User: The target is a Knr4/Smi1-like domain-containing protein from Bacteroidota.

Target sequence: MKDFENILIENGWKKHIENSENSSLIFEDIEKMIGFKLPDDYSEYVQNFYGGENFIGNEYIILWDLNDLVEYNQDYEIIQNLKNIIGIGGNGGGEFIGIEYLKDSEYRIVLCPLIGMNEKDFMEIGSSFSDFLMRLQLGKNWFK

Starting nanobody, numbered sequentially like the target: EVQLVESGGGLVQAGGSLRLSCVASGIIFKFHRMAWYRQPPGNERDWVATIGFRGTKYADSVKGRFTVSRDNAKNTLYLQMNSLEPEDTATYYCWDYAYQIWGQGTLVTVSS

Predicted starting complex, target first:
């Protein structure tokens, strides 16, 4: 079991009984939409857990389901307004959490305003999905 | 411009039901935390219910009688109010935690 899974379970996220056949079709649609492959740790989360929301450490975190990704990214125009990013949730306070593709299969996790979204306003909140959750569990804040 | 507009209030007898709506314009709120508050005459606004991304919470005074829900396709938040009591008389407001905005309110009067 990966360390980030323990963080999620301890904070109330629930694993589901998996059905992997539907997941591969959804992943193909997502990767076609965004133009890059999702990182392995996030892919493992989104295939095995229901979406959820709770405090992790000091921050309120919303993480979407796999089935929400295409719809929510399109409806909030995240991929229309920004490049090399996919929204995966939010903080409940008007910002979305995104995975930004950098290059050579490197990623970071960013926080960005939902209104007036711009790459200049990206705030790095993790070097990976796993690191992002670890920082929260250790009590790190977005603004420090 | 971002707005929340409540509707569905009115006069109802004790034991009756009403369904309030809060329509959002200029925004999409599909995963936002949203709430209903109410302000009884001459009093401050009291929290009633919260709907989050996947969960709901209720004030003890309304638990089991009120149900908060939303229809993301219509960009609308609902409050189903059953078994209404005179103490439920208030102006009802919706609130979006993400944008920190209120609606204008809709009056509910419960007569005995």
């Amino acid at each position: 079991m990966k360390d980030f899974e323990n963080i999620l379970i301890e904070n109330g996220w629930k694993k589901h009984i998996e059905n992997s056949e539907n997941s591969s079709l959804i992943f193909e649609d997502i990767e076609k939409m965004i133009g890059f492959k999702l990182p392995d740790d996030y892919s493992e989360y989104v295939q095995n857990f229901y979406g959820g929301e709770n405090f992790i450490g000091n921050e309120y975190i919303i993480l979407w389901d796999l089935n929400d990704l295409v719809e929510y990214n399109q409806d909030y125009e995240i991929i229309q307004n920004l490049k090399n990013i996919i929204g995966i949730g939010g903080n409940g306070g008007g910002e979305f959490i995104g995975i930004e593709y950098l290059k050579d299969s490197e990623y970071r996790i960013v926080l960005c305003p939902l209104i007036g979204m711009n790459e200049k306003d990206f705030m790095e909140i993790g070097s990976s999905f796993s690191d992002f959750l670890m920082r929260l569990q250790l009590g790190k804040n977005w603004f420090k | 411009e971002v707005q929340l507009v409540e509707s569905g209030g009115g006069l109802v007898q004790a034991g009756g039901s009403l369904r309030l709506s809060c329509v959002a314009s200029g925004i999409i709120f599909k995963f936002h935390r949203m709430a209903w508050y109410r302000q009884p005459p001459g009093n401050e606004r009291d929290w009633v219910a919260t709907i989050g991304f996947r969960g709901t919470k209720y004030a003890d005074s309304v638990k089991g009688r009120f149900t908060v829900s939303r229809d993301n396709a219509k960009n609308t938040l609902y409050l189903q109010m059953n078994s209404l009591e005179p103490e439920d008389t208030a102006t009802y407001y919706c609130w979006d935690y993400a944008y920190q905005i209120w609606g204008q309110g809709t009056l509910v009067t419960v007569s005995s």

All structures here, and all verdicts on whether binding rises, falls or holds, are computed rather than measured.

Are the binder mutations K30->R and G55->M likely to hurt the interaction?

Reply: No, they are predicted to help. In CDR1, R30 keeps the lysine's salt bridges to target E71 and D75 and adds packing on Y76. In CDR2, glycine only grazes target E53, whereas M55 packs on it and makes a backbone hydrogen bond. Binder R33 also gains a backbone hydrogen bond to target G92, while binder F53 stops packing on E53. Either mutation could drive the gain, and this mutant becomes the parent.

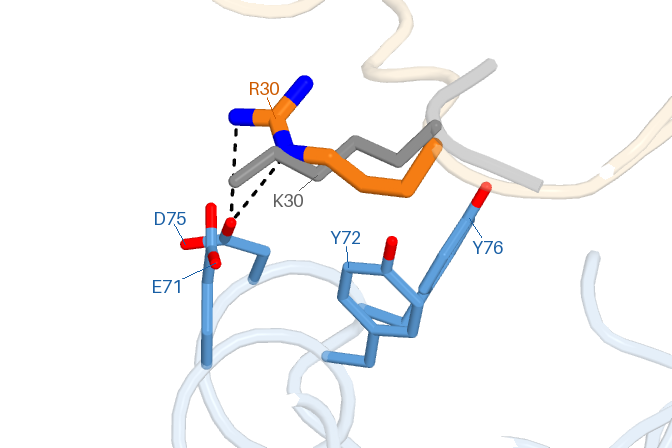
K30->R near target E71, Y72, D75 and Y76, with the old side chain gray, the new one orange and target residues blue. These views use one predicted model apiece and draw its polar contacts as dashes; the description keeps to bonds found in a majority of the models.

User: Claim: adding M34->L and Y97->N makes a better binder than the parent. Agree or disagree?

Reply: Agree, its predicted binding is better. In CDR3, Y97 only brushes the target's G92–G94 loop, while N97 hydrogen-bonds to the G92 backbone, as binder R33 loses its own bond there. Glycines leave backbone accessible, which may suit a small amide. Position 34 has no steady target contact with either residue, though an indirect effect is possible. Both mutations carry forward.

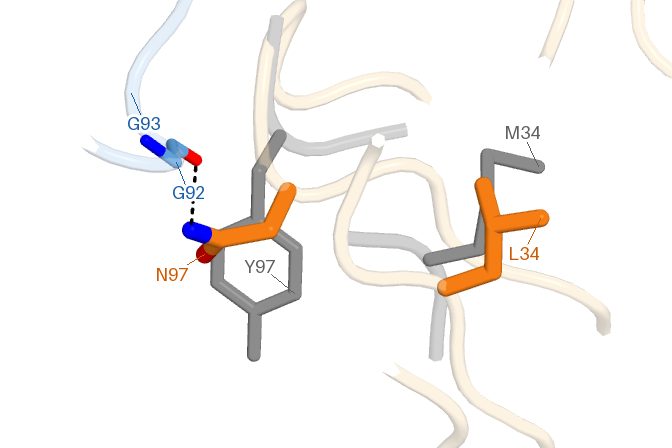
Y97->N and M34->L, with target G92 and G93.

User: In the model, do F53->Q and A98->P tighten or loosen the complex?

Reply: They loosen the modelled complex greatly, leaving no reliable pose. The parent's F53, in CDR2, rests against target G51, G52, I62 and W64, a largely nonpolar patch that glutamine probably fills poorly. A98 makes little contact, but proline could distort CDR3. The parent stays.

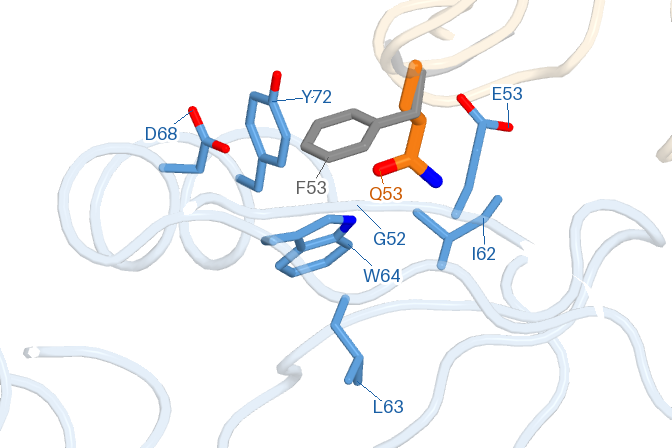
F53->Q laid onto the parent's pose, near target E53, I62, W64 and Y72.

User: After I28->V and N97->W, does binding go down?

Reply: No, predicted binding goes up. In CDR1, the smaller V28 keeps its packing on target Y76 but loses D75. W97 gives up the asparagine's hydrogen bond and only skims target G92–G94, while binder R33 regains its backbone bond to G92. These contacts do not clearly explain the gain. This mutant is the new parent.

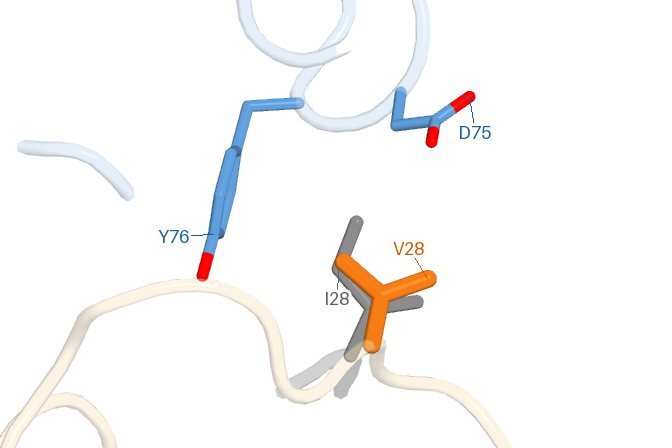
I28->V beside target D75 and Y76.

User: Would F31->I with H32->L harm the interaction?

Reply: Yes, the predicted damage is large. In CDR1, F31 packs among target I62, W64, Y72, Y76, G90 and L114. Isoleucine retains only the three aromatic partners, suggesting that the broad ring fills this site better. L32 loses the histidine's hydrogen bond and packing with Y76. Binder R30 also lets go of Y76, and new backbone bonds to it from V28 and I31 evidently do not compensate. Neither mutation is kept.

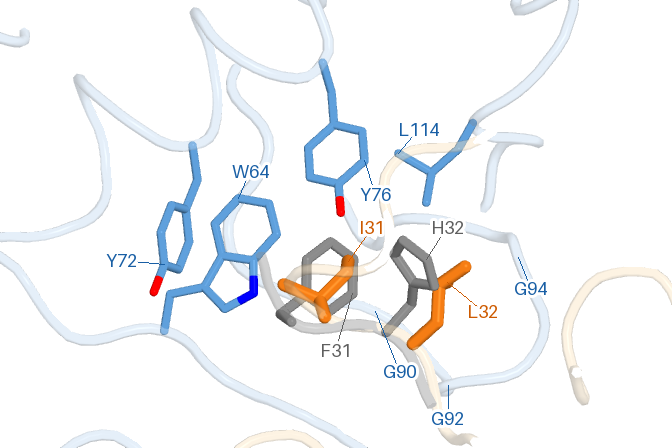
F31->I and H32->L among target W64, Y72, Y76, G92 and L114.

User: Claim: the mutant with W97->Y and A98->M outbinds the parent. Do you agree?

Reply: I disagree; it is predicted to bind worse. Y97, like tryptophan, hardly meets the target's glycine loop, while M98 packs on G92 and G94, which alanine at most grazes. Meanwhile, binder R33 loses its bond to target G92, and binder R54 its salt bridge to D68. The longer methionine may nudge the binder out of place. The parent is unchanged.

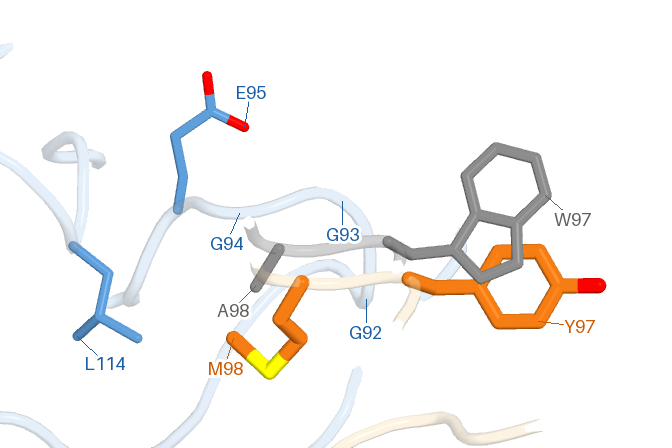
A98->M and W97->Y beside target G92, G93, G94 and L114.

User: Is the modelled complex tighter or looser with V28->Y and F53->N?

Reply: It is much looser in the model, with no dependable placement. Asparagine is small and polar, so it probably cannot replace the phenylalanine's packing on target I62 and W64. Tyrosine may also be too bulky where V28 meets target Y76. Both are dropped.

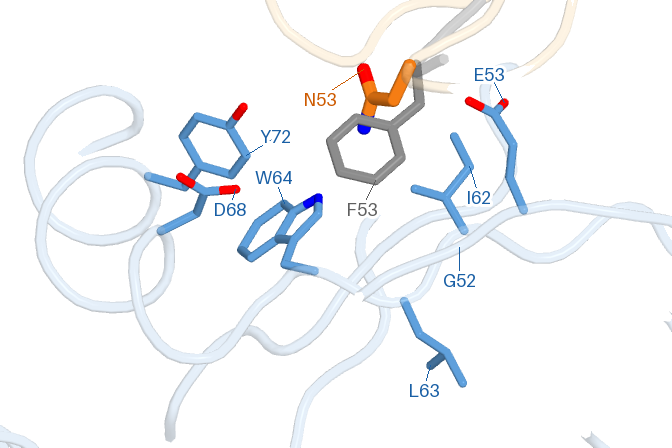
F53->N near target E53, I62, W64 and Y72.

User: Does binding fall with H32->L and G52->H?

Reply: Yes, predicted binding falls sharply, and the pose becomes uncertain. Leucine cannot make the histidine's hydrogen bond to target Y76. Binder G52 lies just against target E53, where an added ring could crowd the interface or reshape CDR2. The parent stands.

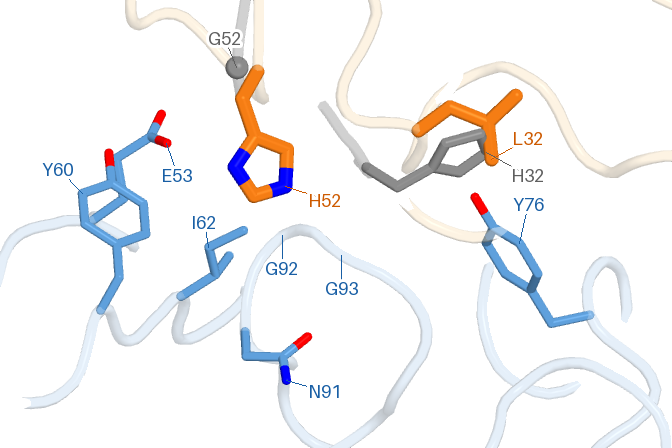
G52->H and H32->L laid onto the parent's pose, near target E53, Y60, Y76 and G92.

User: Is H32->L paired with F53->I likely to weaken the interaction?

Reply: Yes, the prediction is far worse, with no trustworthy pose. Isoleucine stays hydrophobic but lacks the flat ring that lies against target I62 and W64, so shape may matter. However, H32->L appears in other poor mutants and could account for the loss itself. Neither carries forward.

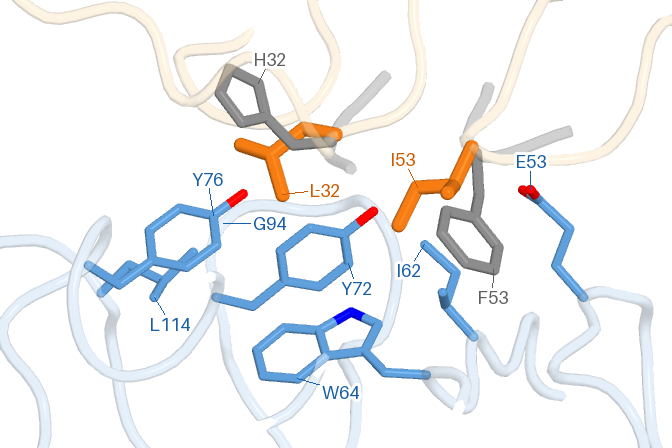
F53->I and H32->L near target I62, W64, Y72 and Y76.

User: Claim: R54->I with M55->F improves on the parent. Agree or disagree?

Reply: Disagree; predicted binding is far weaker, and the model cannot place the binder with confidence. In CDR2, R54 forms salt bridges with target D65 and D68, which isoleucine cannot do. A rigid ring may also fit against target E53 less well than the flexible M55. The parent remains.

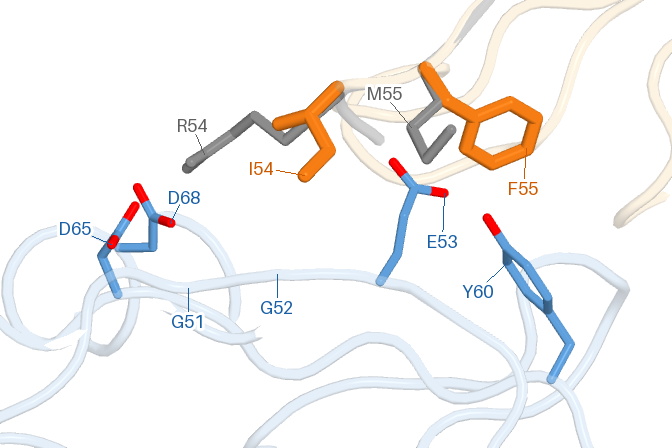
R54->I and M55->F laid onto the parent's pose, near target E53, Y60, D65 and D68.

User: Do R30->A and A98->N tighten or loosen the modelled complex?

Reply: They loosen it severely, and no convincing pose is predicted. Alanine removes both the charge that pairs with target E71 and D75 and the long side chain lying on Y72 and Y76. N98 adds polar bulk near target L114 and I115. Either could be responsible, and both are discarded.

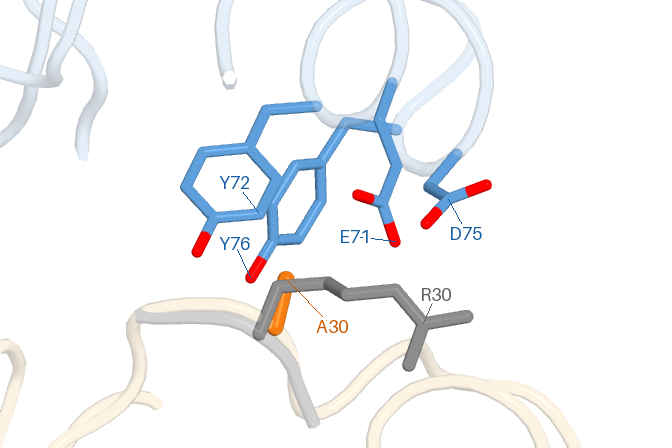
R30->A beside target E71, Y72, D75 and Y76.

User: After F53->R and R54->K, does binding drop?

Reply: Yes, predicted binding drops steeply, without a settled pose. Arginine at 53 would bring a charge to the nonpolar target residues I62 and W64. K54 stays positive, though it may bridge target D65 and D68 less well than arginine's broad tip. This pair cannot show whether lysine alone is tolerated. The parent is retained.

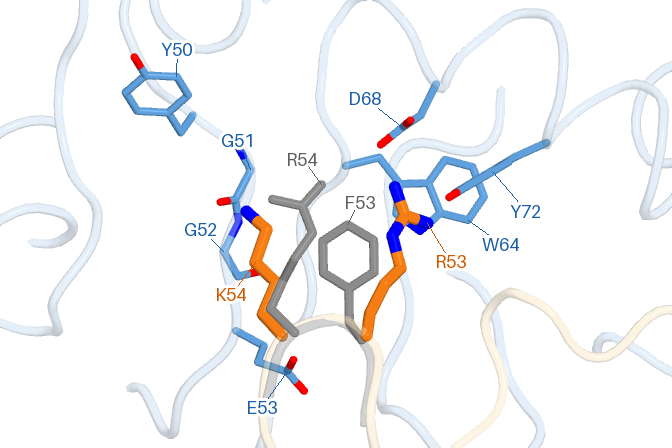
F53->R and R54->K laid onto the parent's pose, near target E53, W64, D68 and Y72.

User: Should I expect V28->Q and F53->K to hurt the interaction?

Reply: Yes, they are predicted to hurt it badly, leaving the placement unresolved. Glutamine makes the contact with target Y76 more polar, and lysine replaces the ring on I62 and W64 with a flexible, charged chain. Every replacement of binder F53 so far accompanies a large loss, which points to that ring, although each has a partner mutation. The parent stays.

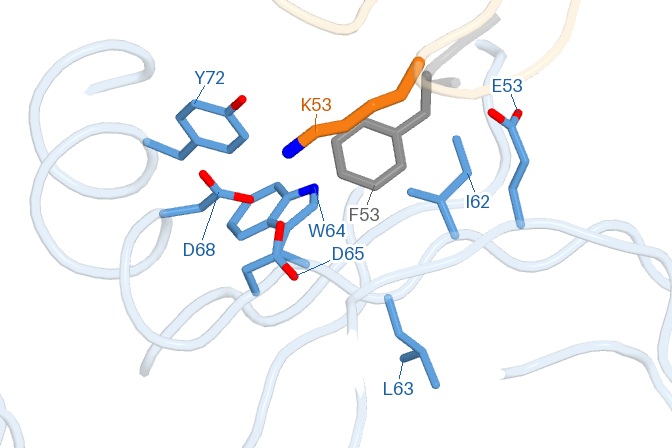
F53->K laid onto the parent's pose, near target I62, W64, D65 and D68.

User: Claim: H32->P with R54->G binds better than the parent. Do you agree?

Reply: No, it is expected to bind far worse, and its pose is unreliable. Glycine removes the salt bridges to target D65 and D68 and may make CDR2 floppier. Proline gives up the histidine's contacts with target Y76 and could bend CDR1. Neither is adopted.

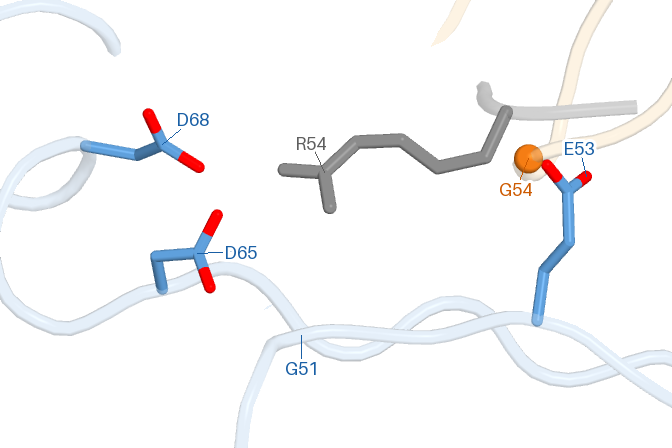
R54->G laid onto the parent's pose, near target G51, E53, D65 and D68.

User: In the model, do H32->A and R33->L tighten or loosen the complex?

Reply: They tighten the modelled complex greatly, and the pose shifts. A32 gives up target Y76 and just grazes G92. In place of the arginine's backbone bond to G92, L33 packs on target F55 and Y60, an aromatic surface that plausibly suits leucine.

Binder V28 now reaches target G94, and binder F53 gains packing on Y72 and a backbone hydrogen bond to Y60. Binder R30 loses its contacts with D75 and Y76. The histidine's bond is therefore dispensable in this setting. Alanine may allow a shift that leucine or proline would not, but its contribution cannot be separated from that of L33. Both mutations are kept.

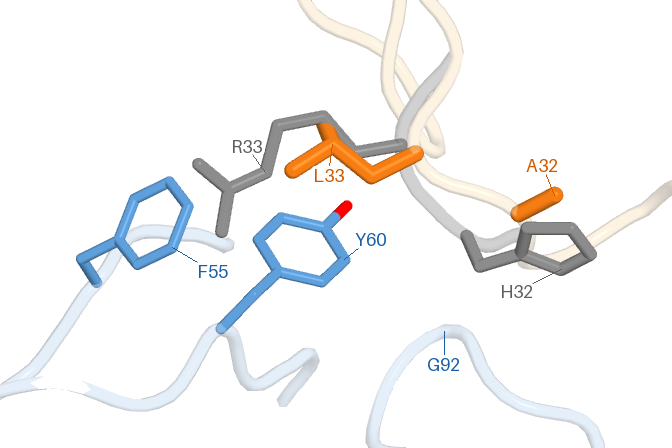
R33->L and H32->A near target F55, Y60 and G92, with the old binder laid onto the new pose.

User: Which design is best overall, and what does this target want from a binder?

Reply: That mutant is the best, with a confidently modelled interface and far better predicted binding than the start. It carries I28->V, K30->R, H32->A, R33->L, M34->L, G55->M and Y97->W.

Its sequence is: EVQLVESGGGLVQAGGSLRLSCVASGIVFRFALLAWYRQPPGNERDWVATIGFRMTKYADSVKGRFTVSRDNAKNTLYLQMNSLEPEDTATYYCWDWAYQIWGQGTLVTVSS

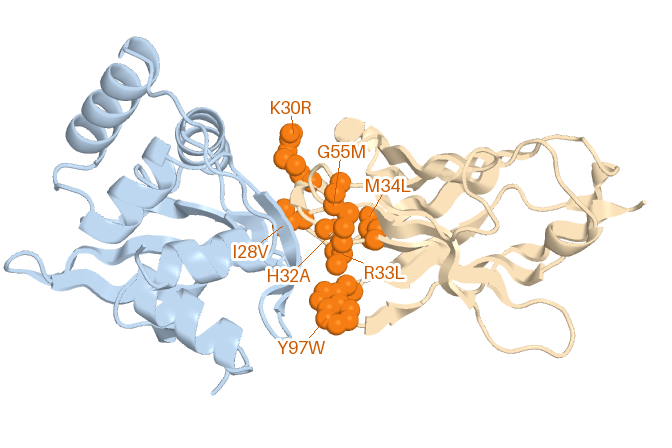
The whole final complex, with the target pale blue, the binder pale orange and side chains that differ from the start as orange spheres.

The predictions favor an aromatic core, with binder F31 and F53 on target I62, W64 and Y72, and F31 also reaching Y76 and L114. Beside it, they favor hydrophobic side chains, binder L33 and W97, on target F55 and Y60, along with small residues at 32, 52 and 98.

Around that core, they favor a positive R54 paired with target D68, a long R30 lying on Y72, a compact V28 on Y76, and M55 against E53. Binder Y99 packs on target G93 and hydrogen-bonds to its backbone.

They disfavor losing either phenylalanine ring, especially to a polar or charged residue at 53, as well as stripping the arginines at 30 and 54, placing leucine or proline at 32, and enlarging 52 or 98. Because every mutation comes paired with another, these single-position preferences remain inferences.